# Fitting an antibody to a gluconate 2-dehydrogenase subunit 3 family protein

A methionine stands out at this site, a greasy side chain in a loop that also carries a glutamate and an aspartate. The target is a gluconate 2-dehydrogenase subunit 3 family protein from Alteromonadaceae, and the binder is an antibody Fv. All structures and binding changes here are computed predictions, not measurements.

Target sequence: MNMSRRDALKTLMLGSGVALASSSLLSVANRVYAAVAKGEAMDLAFLKADQAKDIELMTHIILPKSAELPGAQDVAIVPFIDAVYAKLMSAEEQEKFLRGLSLVQKQFREEQGASFSQASEDARVSFISALYNLPESDKWETLKLIDLSQAPAGKEDIYHLYHFLFNLRALTLEGYFNSELVGESVTAYLPVPGPYDADMTIDENTRVWSIN

Starting antibody: VH: QVQLTESGPGLVAPSQSLSITCTVSGFLLSYSAVHWVRQPPGKGLEWLVVIRGGGITSYNSALKSRLSISKDNSKSQVFLKMNSLQTDDTAMYYCARGKELSYWGQGTTLTVSS VL: DIELTQSPATLSVTPGDSVSLSCRASQSVDDELHWYQQKSHESPRLLIKYATESMSGIPSRFSGSGSGTDFTLSINSVETEDFGMYFCQQSDDDTFTFGGGTKLEIK

Here is the predicted structure of the unmutated complex.
Amino acid sequence: MNMSRRDALKTLMLGSGVALASSSLLSVANRVYAAVAKGEAMDLAFLKADQAKDIELMTHIILPKSAELPGAQDVAIVPFIDAVYAKLMSAEEQEKFLRGLSLVQKQFREEQGASFSQASEDARVSFISALYNLPESDKWETLKLIDLSQAPAGKEDIYHLYHFLFNLRALTLEGYFNSELVGESVTAYLPVPGPYDADMTIDENTRVWSIN
Amino acid sequence: QVQLTESGPGLVAPSQSLSITCTVSGFLLSYSAVHWVRQPPGKGLEWLVVIRGGGITSYNSALKSRLSISKDNSKSQVFLKMNSLQTDDTAMYYCARGKELSYWGQGTTLTVSS
Amino acid sequence: DIELTQSPATLSVTPGDSVSLSCRASQSVDDELHWYQQKSHESPRLLIKYATESMSGIPSRFSGSGSGTDFTLSINSVETEDFGMYFCQQSDDDTFTFGGGTKLEIK
């Protein structure tokens, strides 16, 4: 059996032990990004428009644009996430994601007195950053929790909240690095050839983890 | 659930400027192209302009010097401006979604008359 | 700009007739041609996208064919609600040109 180490490492791990093949994710990304670039009408298949707007704003916080490098706003991340959930995720996984989104929206409204999309950018950034910025011990417990196939009794809210946040970040990063724009731009600014590494990456230490 | 709705001034004097707004719902402007198309009374359809999800625009070459399009993604609004109006600019003005124009608004009438 | 020539300009028929509407492009637009119906006092409605793809909810009596420069919209057994204007449009380049239209009217 000639299974390469690259093939074994080419999966995206999501909450509840879900694993998606990178080839499937790339196929979805290529179709979605081409359609958006061509200006084709692409209907949301999973998200409602108001849900998609809130997720869009969250992705801009996860991967902000800088003067030097593109951000999530330069890539059709939300149509990519929508298509992944519509085509590759079960109804149960779809429900977990939407329940977690609803909890973020509810918590934001309770703390800020306004809906997520109507609030100031500073309020959104502070709120989302606080959710992702957990103490190290809480990060490990949260990762163990969301890896369960179902929420434990008495932990439904924290399970769904962090299941959503984990999957949102994972898919935002996947969609970003599967884009042709990022490959062209990152290659132009980083003279080292090949894939993104830890010393030069915009996704691990400068953009995503700075929120953490 | 996709909807587009045009709003504009209705009546404008010659040489003035048109400003009309397309308000959309059921989709995000960040990822969808929106076109403007007009139809003079009793005549055919004339494509005017597109603004794409990423903000890239293309204009009808005959009208380009008088047209400008912009949008506000957060307000779900697309704005069309046309300068130096003449009486033959009298038409129904539509906004439509996607390059295959799969969804249309009801249109807003512009009359250019002194 | 790519010109689209529609023929005939007017087509007078009796309900139950089958008809074909022609759209010719001045240069190849591959399959990037779309067909619209417009009834009196209504917005246009997309019938067929990409030359042959019927939109959801469009009656099966409508069909599109052709590629390159010559395109046809066919209506099998015209019904009274089908009378109105029919337009073609290309999306192969950034001019998005419409044809002049064909009026389908009752004889």

Numbering runs sequentially along each chain. Antibody residues are marked heavy or light, and all others belong to the target. Each candidate is built on and compared with the baseline, the best design so far.

## Heavy L28Y

Heavy Leu28, in CDR-H1, rests against the helical residues Ala52 and Lys53. Replacing it with tyrosine is expected to reduce affinity sharply. No reliable pose emerges, perhaps because the larger ring cannot fit against the helix. The baseline stays.

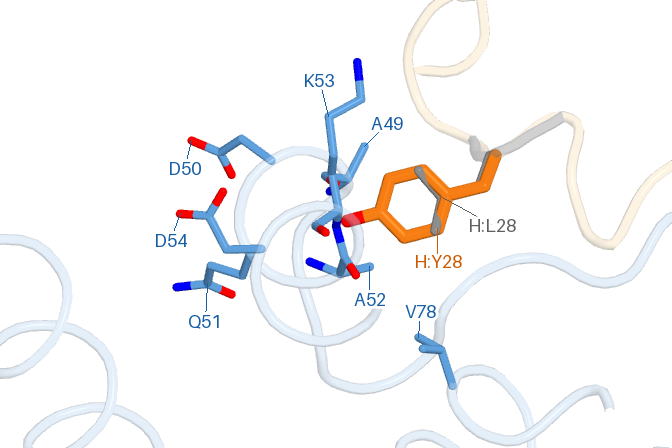
Heavy L28Y laid onto the earlier pose near Ala52 and Lys53, with the old side chain gray, the new one orange and target residues blue. Here and below, any dashes link polar atoms that lie close in one sampled model; the text follows the consensus of the predictions, so the two can differ.

## Heavy F27L and Y103W, light Y50F

Heavy Phe27 grazes Ala49, heavy Tyr103 brushes Asp43, and light Tyr50 just reaches Glu40. Predicted binding is essentially unchanged. Heavy Leu27 still grazes Ala49, heavy Trp103 has no steady contact, and light Phe50 packs against Glu40. These marginal contacts may tolerate conservative replacements, but none is carried forward.

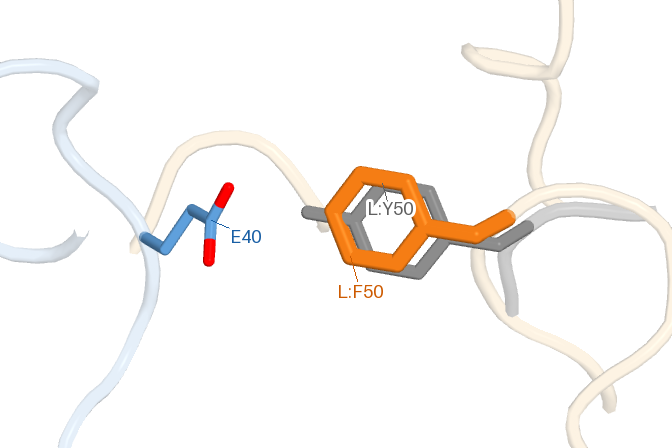
Light Y50F beside Glu40.

## Heavy R97L

Heavy Arg97, in CDR-H3, leans on Ala41, hydrogen-bonds to the Met42 backbone and forms a salt bridge with Asp43. With leucine here, predicted binding is improved. Heavy Leu97 only skims Ala41, but heavy Phe27 now settles against Ala41, Met42 and Asp43. That neighboring packing may outweigh the lost polar bonds. This becomes the baseline.

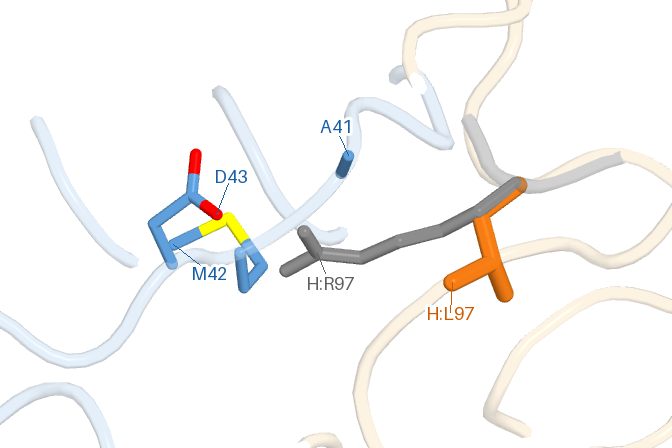
Heavy R97L with Ala41, Met42 and Asp43.

## Heavy G26A, K99D and E100W

Heavy Gly26 lies at the edge of Ala49. Heavy Lys99 runs along Lys38, Gly39 and Glu40, bonding backbone to backbone with Gly39, while heavy Glu100 contacts Glu40 and hydrogen-bonds to the Ala41 backbone. The candidate is expected to reduce affinity greatly and is dropped. Its pose is uncertain, though putting an acid near Glu40 is one plausible cost.

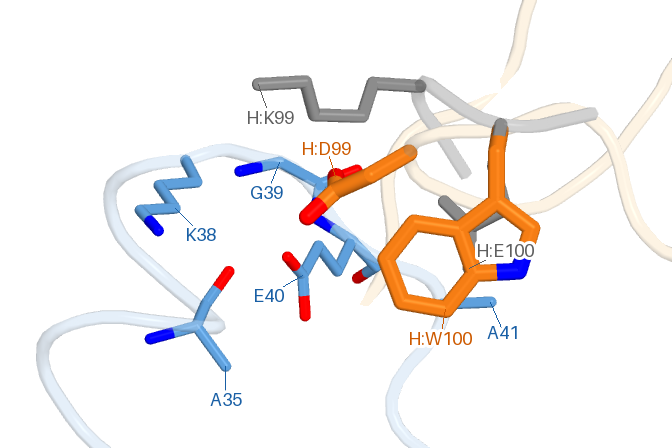
Heavy K99D and E100W laid onto the earlier pose beside Lys38 through Ala41.

## Heavy G26R, S30G and K99G

Heavy Gly26 and Lys99 are replaced again, along with heavy Ser30, which hydrogen-bonds to Glu56. Predicted binding is much reduced, and the baseline holds. No dependable placement is found. The glycines remove a hydroxyl and a long packing side chain, so both the helix and loop contacts may suffer.

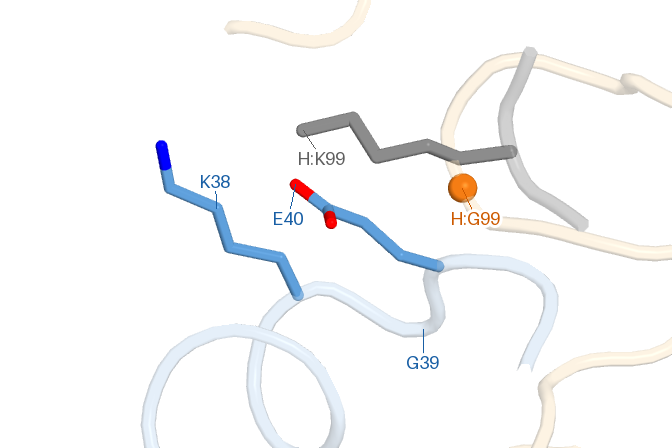
Heavy K99G with Lys38, Gly39 and Glu40.

## Heavy Y31K and A33T

Heavy Tyr31 spans Met42, Glu56, Ala76, Val78 and Pro79 and hydrogen-bonds to Glu56. Heavy Ala33 sits against Gly39. This pair is expected to reduce affinity substantially and is set aside. The model cannot settle on a pose. Lysine probably substitutes poorly for a ring on this largely nonpolar surface, and threonine may crowd Gly39.

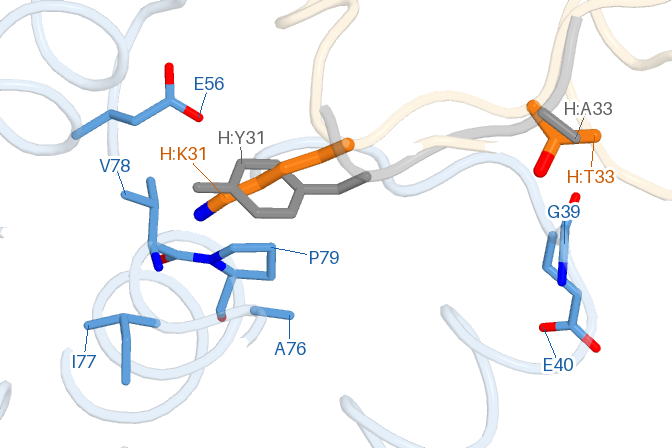
Heavy Y31K and A33T laid onto the earlier pose near Gly39, Glu56, Val78 and Pro79.

## Heavy S32F, G98N and E100K

Heavy Ser32 and Glu100 hydrogen-bond to the backbones of Met42 and Ala41, respectively, and heavy Gly98 skirts Gly39 through Ala41. Predicted binding is strongly reduced, so the baseline remains. With no trustworthy pose, crowding and lost backbone bonds are only suspects.

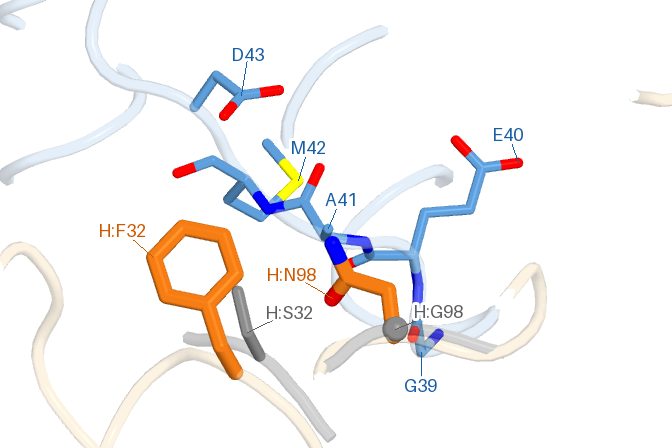
Heavy S32F and G98N laid onto the earlier pose along Gly39 through Asp43.

## Heavy S32L, L97Y and E100M

The backbone partners heavy Ser32 and Glu100 change together with heavy Leu97, which skims Ala41. The trio is expected to reduce affinity by a wide margin and is not kept. The complex is unresolved, but neither leucine nor methionine can supply the side-chain hydrogen bonds that an exposed backbone may need.

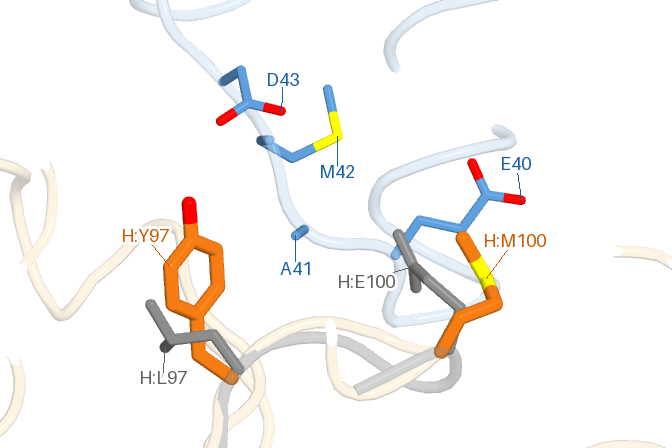
Heavy E100M and L97Y laid onto the earlier pose along Glu40 through Asp43.

## Heavy L97V, G98E and K99I

Heavy Leu97 and Gly98 lightly touch the target loop, and heavy Lys99 lies along Lys38 through Glu40. Predicted binding is far reduced, and the candidate is discarded. No convincing pose remains. Losing a flexible glycine may reshape CDR-H3, and the added negative charge may repel Glu40.

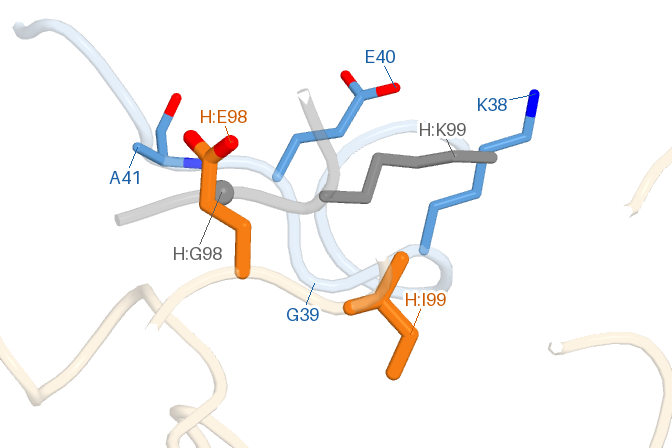
Heavy K99I and G98E with Lys38 through Ala41.

## Heavy Y103H, light Y50R

In this baseline, heavy Tyr103 packs against and hydrogen-bonds to Asp43, while light Tyr50 hydrogen-bonds to Glu40. Replacing both is expected to reduce affinity markedly, and neither replacement is retained. The docking is uncertain. Evidently, offering arginine to a nearby acid does not guarantee a predicted gain.

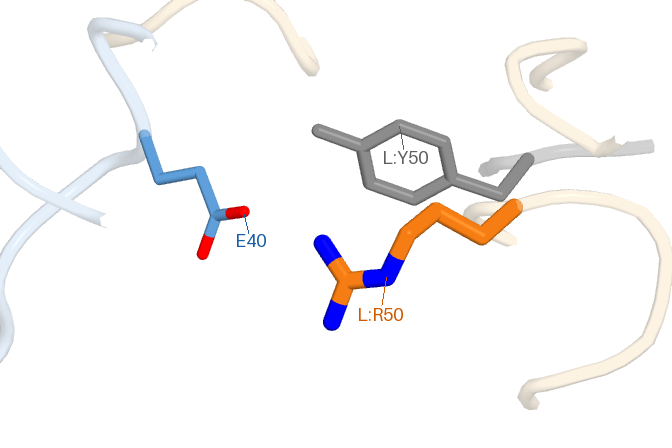
Light Y50R beside Glu40.

## Heavy S30A, G98I and S102I

Heavy Ser30 bonds to Glu56, heavy Gly98 skirts the target loop, and heavy Ser102 grazes Ala41. Here predicted binding is severely reduced, leaving the baseline in place. There is no credible pose to inspect. The missing hydroxyl at heavy 30 or branched bulk in CDR-H3 could be responsible.

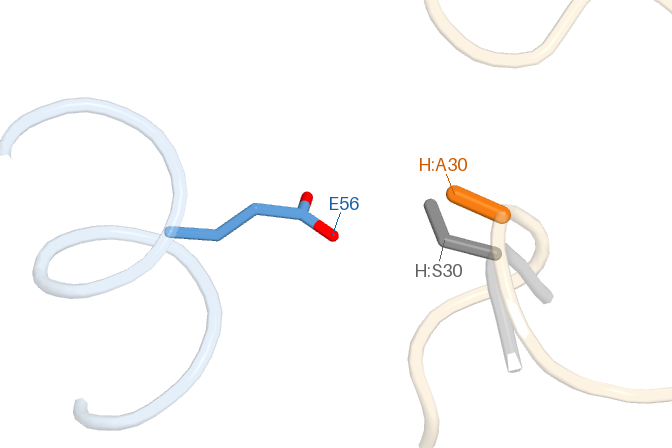
Heavy S30A laid onto the earlier pose beside Glu56.

## Heavy G54L and L97R

Heavy Gly54, in CDR-H2, has no steady target contact, and heavy Leu97 skims Ala41. The pair is expected to enhance affinity and becomes the baseline. Heavy Arg97 regains its Met42 backbone bond and Asp43 salt bridge, while heavy Phe27 gives up its loop packing. Heavy Leu54 brushes Val36, Gln73 and Asp74, and heavy Tyr31 gains Leu44.

This design differs from the start only by heavy G54L, which isolates that replacement as a predicted gain. Leucine may extend the interface where glycine could not reach.

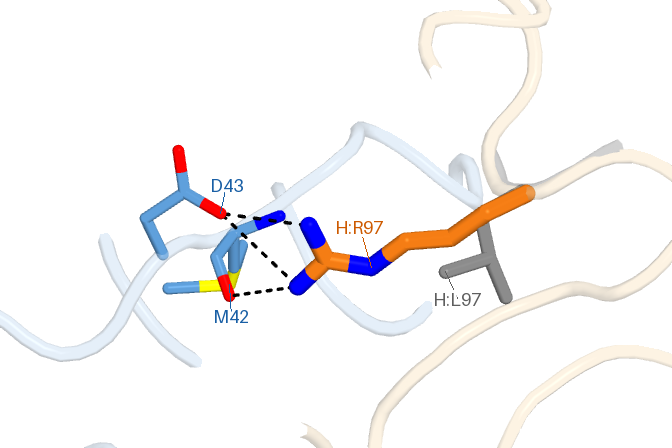
Heavy L97R with Met42 and Asp43.

## Heavy S30K and A33L

Heavy Ser30 hydrogen-bonds to Glu56, and heavy Ala33 meets Gly39. With both enlarged, predicted binding is drastically reduced, and the baseline stands. No pose is secure. Lysine could in principle pair with Glu56, but either position may lack room.

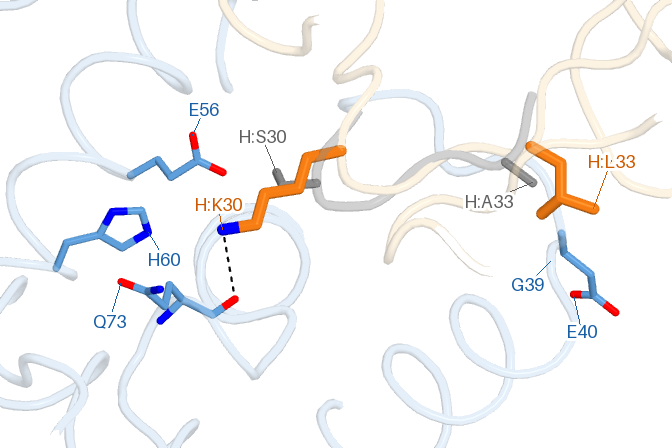
Heavy S30K and A33L near Gly39, Glu40 and Glu56.

## Heavy S32N and S102D, light D92Y

Heavy Ser32 now lacks a steady contact, as does light Asp92, and heavy Ser102 grazes Ala41. Predicted binding is improved, and all three replacements enter the baseline. Heavy Asn32 packs against Met42 and hydrogen-bonds to its backbone. Heavy Asp102 still grazes Ala41, and light Tyr92 makes no lasting contact. Elsewhere, heavy Leu54 settles on Val75, and framework residue heavy Asn73 makes a backbone hydrogen bond to Lys53. Asparagine's longer polar reach is an appealing explanation, but no candidate isolates it.

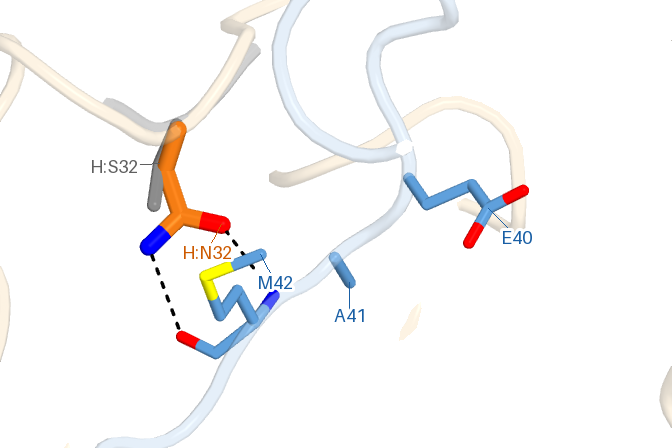
Heavy S32N with Glu40, Ala41 and Met42.

## Heavy G53V

Heavy Gly53 barely reaches Val36. Valine here is expected to reduce affinity steeply and is not adopted. Heavy Val53 does pack against Val36, but heavy Tyr31 trades Met42 and Leu44 for Glu56 and Ala76, and heavy Ala33 loses Gly39. The added bulk may push CDR-H1 off the target loop.

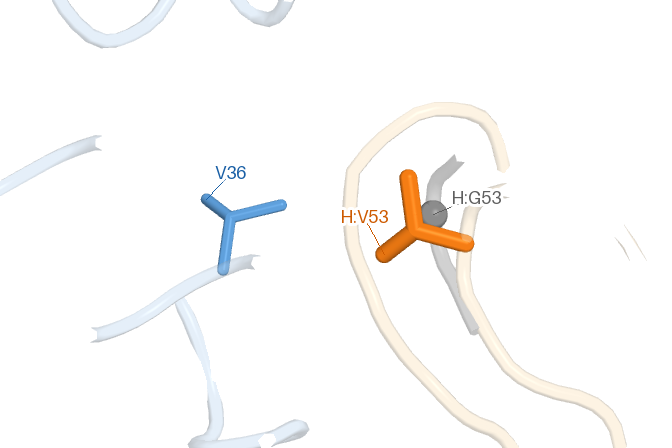
Heavy G53V beside Val36.

## What the predictions favor

The best design carries heavy S32N, G54L and S102D and light D92Y. Its modelled interface is confident, and predicted binding is greatly improved over the start.

Final antibody: VH: QVQLTESGPGLVAPSQSLSITCTVSGFLLSYNAVHWVRQPPGKGLEWLVVIRGLGITSYNSALKSRLSISKDNSKSQVFLKMNSLQTDDTAMYYCARGKELDYWGQGTTLTVSS VL: DIELTQSPATLSVTPGDSVSLSCRASQSVDDELHWYQQKSHESPRLLIKYATESMSGIPSRFSGSGSGTDFTLSINSVETEDFGMYFCQQSYDDTFTFGGGTKLEIK

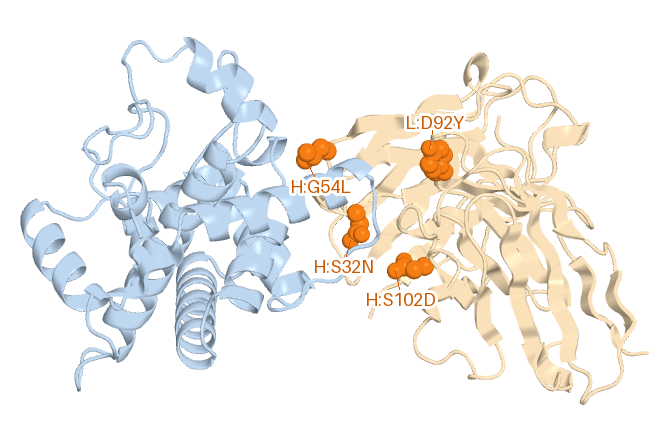
The final complex, with the target pale blue, the antibody pale orange and side chains that differ from the start as orange spheres.

The predictions favor polar partners for the backbone from Gly39 to Met42, supplied by heavy Asn32, Arg97 and Glu100 and the backbone of heavy Lys99. Heavy Arg97 also pairs with Asp43, although leucine is viable there. Around this core, they favor an aromatic heavy Tyr31 across Met42, Leu44 and Pro79, a small hydroxyl at heavy 30 for Glu56, and leucines at heavy 28 against the Ala52 helix and heavy 54 against Val75.

The clearest things to avoid are tyrosine at heavy 28 and valine at heavy 53. Evidence from combined replacements is less certain, but it favors keeping heavy 33 and 98 small, avoiding large nonpolar groups at heavy 32 and 100, and retaining lysine at heavy 99 beside Glu40.